Client: The target is a MarR-family DNA-binding transcriptional regulator from Bacillota: MDRKEEFYDLMNIIYDVSDKISSYEKNPRTYGTDDLLHMIEAHTIEIIGNNKEITSSEIAKKMYKTKGAVSQTIDKLIQKGLVVKNSHPKDNRKFILELTENGKIVFGHHRRKDETAFDRYLDRLEEYSDEDFKNCKDILCKIFKLNT

The starting antibody Fv is: VH: QVQLQQSDAELVKPGASVKISCKASGYTLDDYEMHWVKQKPEQGLEWIGYIYLGDGSTKYNEKFKGKATLTADKSSSTAYMQLNSLTSEDSAVYFCKMEERQYWGQGTTLTVSS VL: DIVMTQSQKFMSTSLGNRVSVTCKASQNVLVNVAWFQQKPGQSPKTLIYSAFIRKSGVPDRFTGSGSGTDFTLTINNVQSEDLAEYFCQQDLSTPETFGGGTKLEIK

Backbone model:
Amino acid sequence: MDRKEEFYDLMNIIYDVSDKISSYEKNPRTYGTDDLLHMIEAHTIEIIGNNKEITSSEIAKKMYKTKGAVSQTIDKLIQKGLVVKNSHPKDNRKFILELTENGKIVFGHHRRKDETAFDRYLDRLEEYSDEDFKNCKDILCKIFKLNT
Amino acid sequence: QVQLQQSDAELVKPGASVKISCKASGYTLDDYEMHWVKQKPEQGLEWIGYIYLGDGSTKYNEKFKGKATLTADKSSSTAYMQLNSLTSEDSAVYFCKMEERQYWGQGTTLTVSS
Amino acid sequence: DIVMTQSQKFMSTSLGNRVSVTCKASQNVLVNVAWFQQKPGQSPKTLIYSAFIRKSGVPDRFTGSGSGTDFTLTINNVQSEDLAEYFCQQDLSTPETFGGGTKLEIK
Repeated sequence: MDRKEEFYDLMNIIYDVSDKISSYEKNPRTYGTDDLLHMIEAHTIEIIGNNKEITSSEIAKKMYKTKGAVSQTIDKLIQKGLVVKNSHPKDNRKFILELTENGKIVFGHHRRKDETAFDRYLDRLEEYSDEDFKNCKDILCKIFKLNT
Repeated sequence: QVQLQQSDAELVKPGASVKISCKASGYTLDDYEMHWVKQKPEQGLEWIGYIYLGDGSTKYNEKFKGKATLTADKSSSTAYMQLNSLTSEDSAVYFCKMEERQYWGQGTTLTVSS
Repeated sequence: DIVMTQSQKFMSTSLGNRVSVTCKASQNVLVNVAWFQQKPGQSPKTLIYSAFIRKSGVPDRFTGSGSGTDFTLTINNVQSEDLAEYFCQQDLSTPETFGGGTKLEIK
């Protein structure tokens, strides 16, 4: 099989994965509280929980989303009592986002779902090396012009 | 309301196998983990593993690999744990636990006796 | 493996007192800690999950606190029915691990 056909097979798999992810995102879930959250809401909480003093602009960059889309997600999370806005400690023109106690519960449960799912995936991938994962990541980032 | 009903106590001989069931009721989703825990008298709780009902994936504590096999029947919301090559060290109470709702089964006492 | 340590195996108290059961994780477990009560011959009963959340039907004299590595179950106004063993568990990472337990005695 030539290089171009192998690459086309790779791209078809990427398209199938994209379809599966889109289908998953349509089904909101709970994460330790009674709040129903879509995938984008849960991932936004993950980013806030992993990054001290993060702004909505920084979230938008990390998620490859517009500022408007992220602002709508943040407003929903604030309405649900999961996120609060505070003044930036070093630049009062900016607001930072922080998790409430309920937001931390969502963060912990989302982390757990990811860790357990990823552990199951890693068990299936025992034959692949860390370098294989690195190479796969490098290829995807070059194709889609992503920053790691 | 979630309820976890485990199968009855078992008395078995060394070398045999046993299969313990845990039926979930009052919960209709299959996107949950059923965990299994071992408790011997005057000892702590030991995590055995779980089965994820969404795709049948399992994860085991290394201590129990080869000893325990976890399966599930989604249509009946029933999880199973099979214990193989039984010895007296396997005599314990075994609990199922639904992770998402923090419910415990009533326990199944296993006695391995010559 | 994440080790959950309950340094006190036994605690003794009187009715109406406040008691605190502690649990330390060997590494950061966020808020992913549950507390269980177990009476002799019974299955464990979840009191607290996500470090803070009382399970439905659990009296409000039971409270949970902590995050990261240090966790506390506090029992206010201890009652005779609180005579039990108390376990913590981290449920962030597999293998999920339990503390060794703390037996509460009432004088």

Where do they meet?

Consultant: Mainly along a helical stretch of the target. The light chain covers Ile105 through Arg112 and reaches Glu115 and Asp119, while acidic heavy-chain residues pair with target Arg29, Arg112, Arg120 and Arg124. Numbering is sequential along each chain. All structures and substitution effects here are inferred from computational predictions, not measured.

Client: With that design as the template, what does heavy-chain Y50F/S57A with light-chain S50Q do?

Consultant: It is predicted to impair binding. In the template, heavy-chain Tyr50 hydrogen-bonds to target Arg120, which heavy-chain Ser57 also touches, and light-chain Ser50 hydrogen-bonds to target His109. Removing hydroxyls may cost those bonds, but the variant cannot be placed reliably.

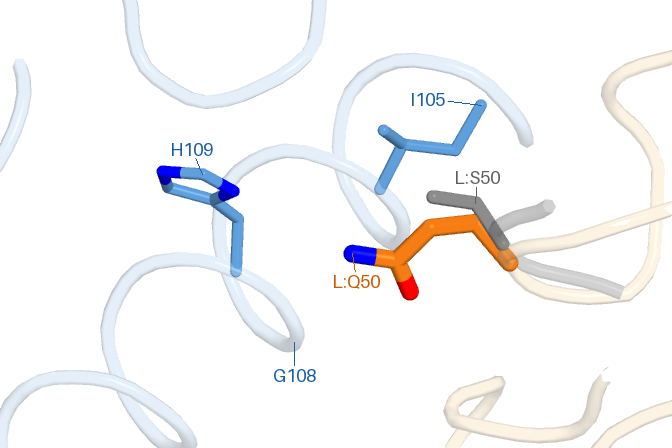
Light-chain S50Q, with the old side chain gray, the new one orange, and target Ile105, Gly108 and His109 blue. Each close-up shows one of several predicted models, with close polar atoms joined by dashes; some don't hold up in repeat predictions, and the text doesn't count them.

Client: And light-chain L30Y/S93H?

Consultant: Expect a weaker binder. Leu30 in CDR-L1 rests against target Phe107 and Arg111, and Ser93 in CDR-L3 hydrogen-bonds to target Glu115. The rings may fit less well, though there is no dependable structure to check.

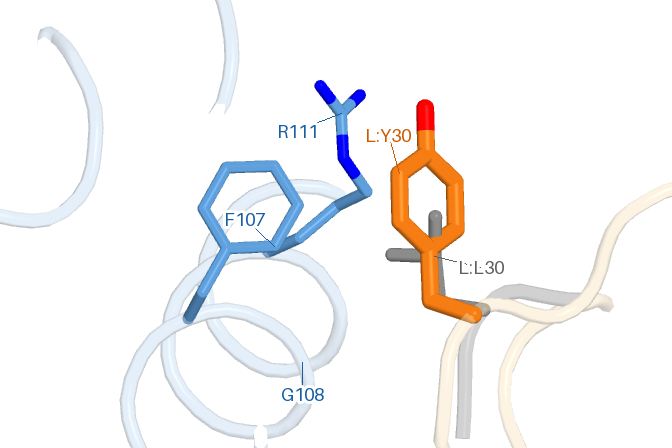
Light-chain L30Y beside target Phe107, Gly108 and Arg111.

Client: What about light-chain I53T/L92I/S93G?

Consultant: Predicted binding is about the same, so the template stays. Positions 53 and 93 now only graze target Ile105 and Glu115, and position 92 keeps target Arg111 but loses Arg112. Those diminished contacts seem to matter little here.

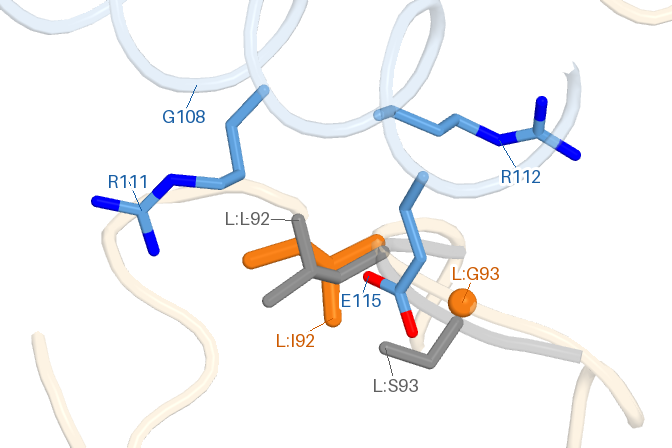
Light-chain L92I/S93G near target Arg111, Arg112 and Glu115.

Client: How does heavy-chain D55Q with light-chain N32T/D91E fare?

Consultant: The modelled interface deteriorates. Neutral glutamine cannot keep heavy-chain Asp55's salt bridge to target Arg124. The hydrogen bonds from light-chain Asn32 and Asp91 to target Gly108 and Arg112 may also suffer, but the new contacts are uncertain.

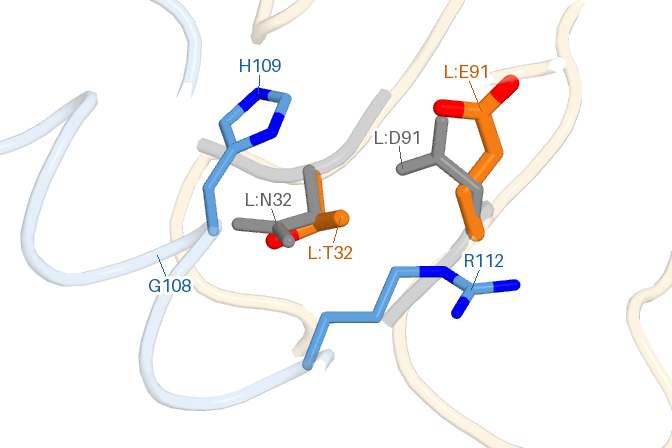
Light-chain N32T/D91E, laid onto the template's pose, with target Gly108, His109 and Arg112.

Client: And light-chain N32V/S93K?

Consultant: This is predicted to bind much more tightly and becomes the template. Asn32 in CDR-L1 hydrogen-bonds to the backbone of target Gly108, whereas Val32 lies against both Gly108 and Arg112. Glycine leaves an open patch on a helix, which may suit a compact nonpolar group. Lys93 trades a hydrogen bond for packing against target Glu115, and heavy-chain Arg101 gains a salt bridge to target Asp34. Neither substitution can be credited alone.

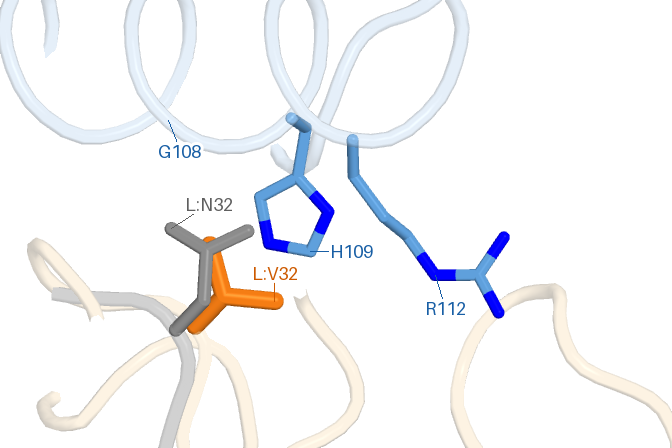
Light-chain N32V beside target Gly108, His109 and Arg112.

Client: What comes of light-chain S50D/F52Y?

Consultant: It is expected to be a far weaker binder. Both original CDR-L2 residues contact target Ile105. Added charge and polarity beside that hydrophobic side chain could be costly, although no trustworthy arrangement emerges.

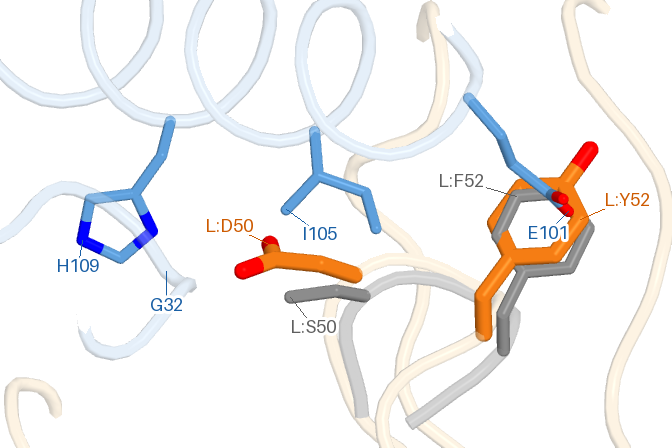
Light-chain S50D/F52Y with target Gly32, Glu101, Ile105 and His109.

Client: Heavy-chain Y52D with light-chain D91Y?

Consultant: Predicted binding hardly changes, and neither is kept. Light-chain Tyr91 gives up a salt bridge to target Arg112 but lays its ring against His109 and Arg112. Heavy-chain position 52 loses target Arg120, and salt bridges to Arg120 and Arg124 disappear. Gains and losses may cancel.

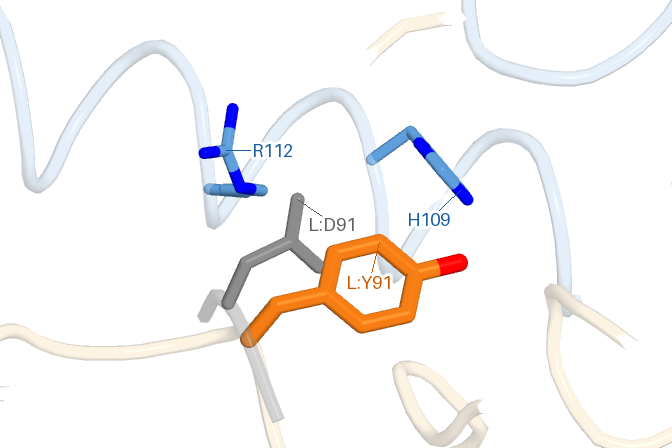
Light-chain D91Y beside target His109 and Arg112.

Client: How about heavy-chain E33W/Y50H with light-chain D91H?

Consultant: That variant is predicted to bind more weakly. Heavy-chain Trp33 touches target Thr116 and Arg120 but lacks glutamate's salt bridges to Arg112 and Arg120. Heavy-chain His50 loses the hydrogen bond to Arg120, and light-chain His91 another bridge to Arg112. Stripping acids from around these arginines plausibly hurts.

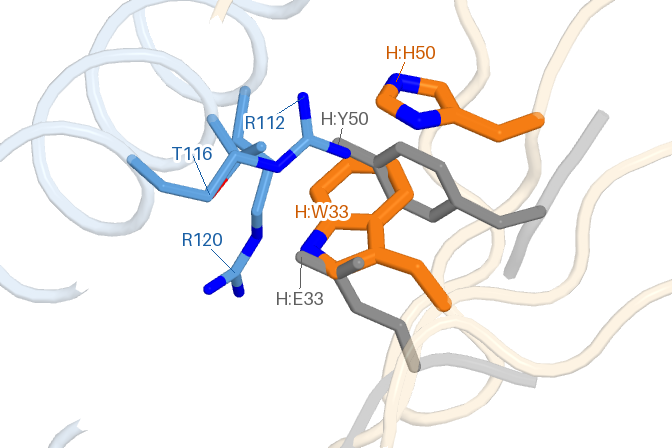
Heavy-chain E33W/Y50H with target Arg112, Thr116 and Arg120.

Client: And heavy-chain E100T alone?

Consultant: The modelled interface is about as good, so the template stands. Glu100 in CDR-H3 only brushes target Thr30, while threonine meets target His109 instead. This charge appears dispensable.

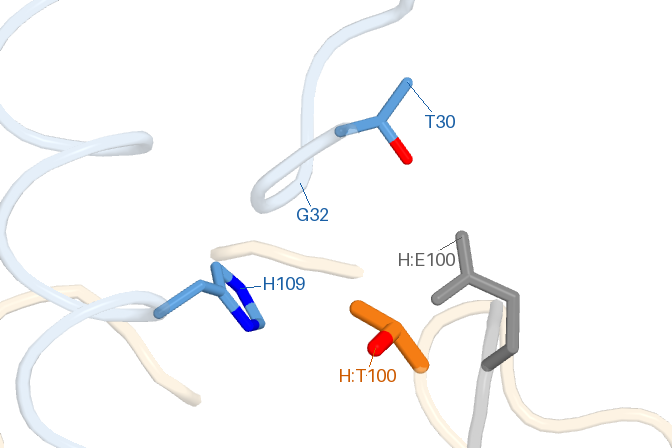
Heavy-chain E100T near target Thr30, Gly32 and His109.

Client: What does the step with heavy-chain D55E and light-chain Y49G/F52L give?

Consultant: The modelled interface deteriorates sharply. Heavy-chain Glu55 keeps the bridge to target Arg124, but light-chain positions 50 and 52 both lose target Ile105. Light-chain Tyr49, a framework residue, scarcely reaches the target, so glycine there might act by removing support for CDR-L2.

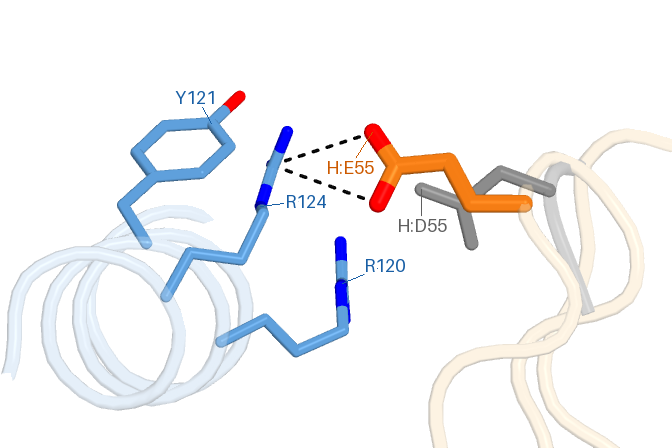
Heavy-chain D55E with target Arg120, Tyr121 and Arg124.

Client: Heavy-chain S57A with light-chain L30Y/Y49L?

Consultant: Together they are predicted to impair binding. Heavy-chain Ala57 still meets target Arg120, but light-chain Tyr30 loses target Gly108, light-chain Leu49 makes no lasting contact, and the bridge to target Asp34 goes. Both steps containing L30Y fare worse, though neither isolates it.

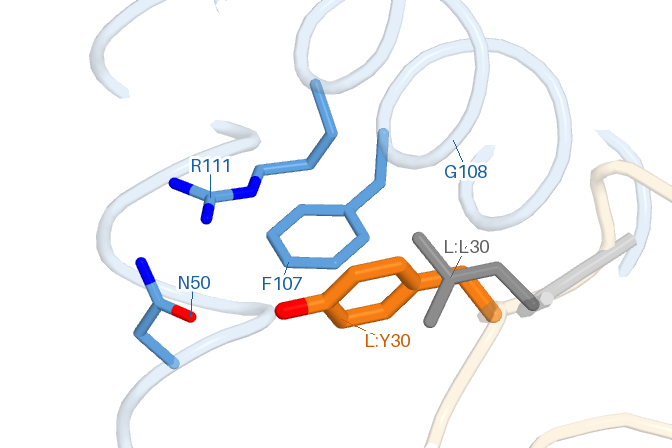
Light-chain L30Y with target Asn50, Phe107, Gly108 and Arg111.

Client: What about heavy-chain H35W?

Consultant: A weaker binder is expected. Either side chain at this CDR-H1 position only skims target Arg112, yet with tryptophan, heavy-chain Glu33 loses its bonds to target Thr116 and Arg120, and the bridge to target Asp34 breaks. The bulk probably disturbs its neighbours.

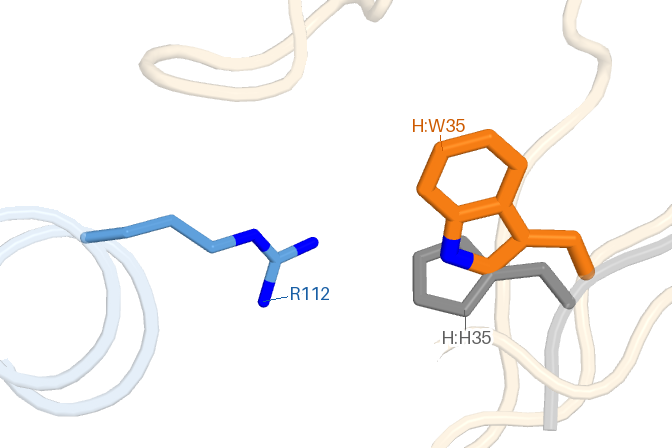
Heavy-chain H35W near target Arg112.

Client: And heavy-chain D55W with light-chain K93Y?

Consultant: This pair is predicted to bind far more weakly. Large aromatics replace an acid facing target Arg124 and a base facing target Glu115. Lost charge pairing or crowding could be responsible, but the binder's position is too uncertain to tell.

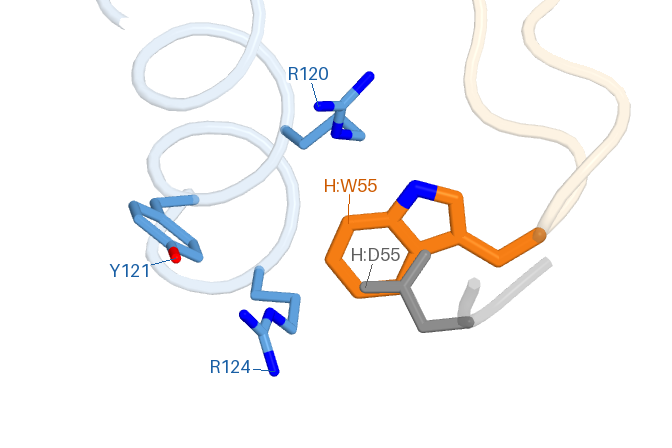
Heavy-chain D55W with target Arg120, Tyr121 and Arg124.

Client: Light-chain F52M/K93I?

Consultant: Predicted binding is essentially unchanged, and the template remains. Met52 preserves the contact with target Ile105, while Ile93 lets go of target Glu115. New heavy-chain hydrogen bonds to target Arg124 and Thr30 may compensate.

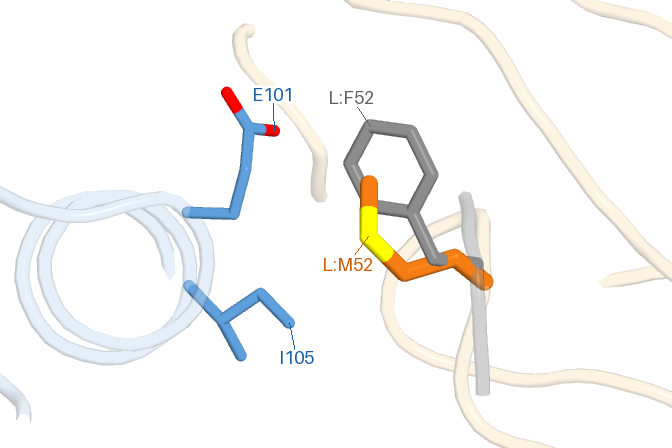
Light-chain F52M beside target Glu101 and Ile105.

Client: How does heavy-chain E33T/K59G/E100L turn out?

Consultant: It is predicted to impair binding severely, leaving no reliable placement. In the template, Glu33 bridges to target Arg112 and Arg120, and Lys59 to target Asp123. Since position 100 tolerates threonine, losing those other two charges is the likelier cause.

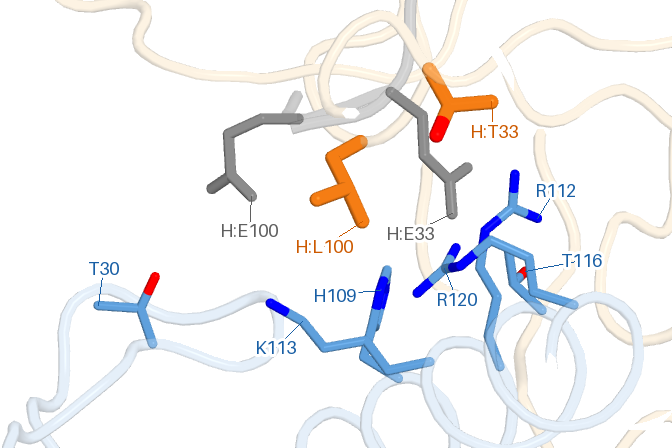
Heavy-chain E33T/E100L with target Thr30, His109, Arg112, Thr116 and Arg120.

Client: And heavy-chain S57Y?

Consultant: The modelled interface improves, making this the template. Serine at this CDR-H2 position contacts only target Arg120. Tyrosine keeps that contact and extends to target Asp123, resting against it and forming a hydrogen bond. Heavy-chain Asp55 gains a bridge to Arg120. These gains apparently outweigh losses that include heavy-chain Glu33's bonds to target Thr116 and Arg120, and the bridge to target Arg29.

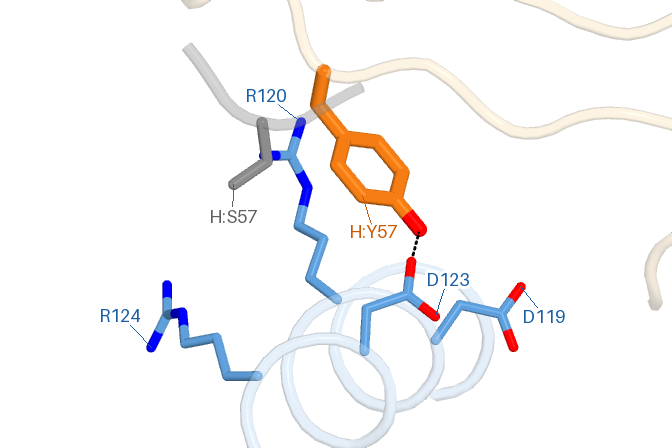
Heavy-chain S57Y with target Asp119, Arg120, Asp123 and Arg124.

Client: What about light-chain V31M/F52I/D91Y?

Consultant: It is expected to be a stronger binder and becomes the template. The longer Met31 adds target Glu101 to valine's contacts with Lys104 and Ile105, and Ile52 retains target Glu101 and Ile105. Tyr91 exchanges the salt bridge to target Arg112 for packing against Arg112 and His109, plus a hydrogen bond to His109. Elsewhere, CDR-L2 gains target Gly32 and Thr33, while light-chain Thr94 loses its bond to target Asp119. Broader coverage may explain the gain, but D91Y also appears in an earlier neutral step and cannot take sole credit.

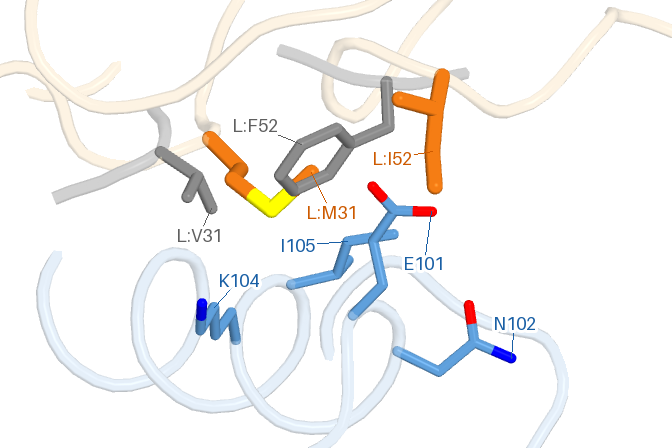
Light-chain V31M/F52I with target Glu101, Asn102, Lys104 and Ile105.

Client: Which design is best overall?

Consultant: That one, with heavy-chain S57Y and light-chain V31M/N32V/F52I/D91Y/S93K. It is predicted to bind far more tightly than the starting design: VH: QVQLQQSDAELVKPGASVKISCKASGYTLDDYEMHWVKQKPEQGLEWIGYIYLGDGYTKYNEKFKGKATLTADKSSSTAYMQLNSLTSEDSAVYFCKMEERQYWGQGTTLTVSS VL: DIVMTQSQKFMSTSLGNRVSVTCKASQNVLMVVAWFQQKPGQSPKTLIYSAIIRKSGVPDRFTGSGSGTDFTLTINNVQSEDLAEYFCQQYLKTPETFGGGTKLEIK

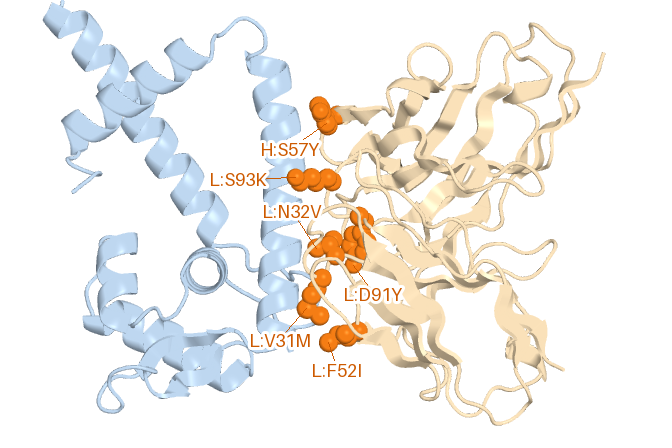
The whole final complex, with the target pale blue, the binder pale orange and the side chains that differ from the start as orange spheres.

Client: So what does this target want from a binder?

Consultant: The predictions favor nonpolar side chains at light-chain positions 30, 31, 32 and 52, covering target Ile105, Phe107 and Gly108, with light-chain Ser50 and Tyr91 hydrogen-bonding to target His109. They also favor acids around the target's arginines: heavy-chain Glu33 and Glu99 and light-chain Glu96 at Arg112, and heavy-chain Asp55 at Arg120. Heavy-chain Tyr57, spanning target Arg120 and Asp123, is the only gain traced to a single substitution.

They disfavor tryptophan at heavy-chain 35. Less certainly, since the evidence comes from combined substitutions, they argue against removing the acids at heavy-chain 33 and 55, putting tyrosine at light-chain 30, or replacing light-chain Tyr49 or Ser50.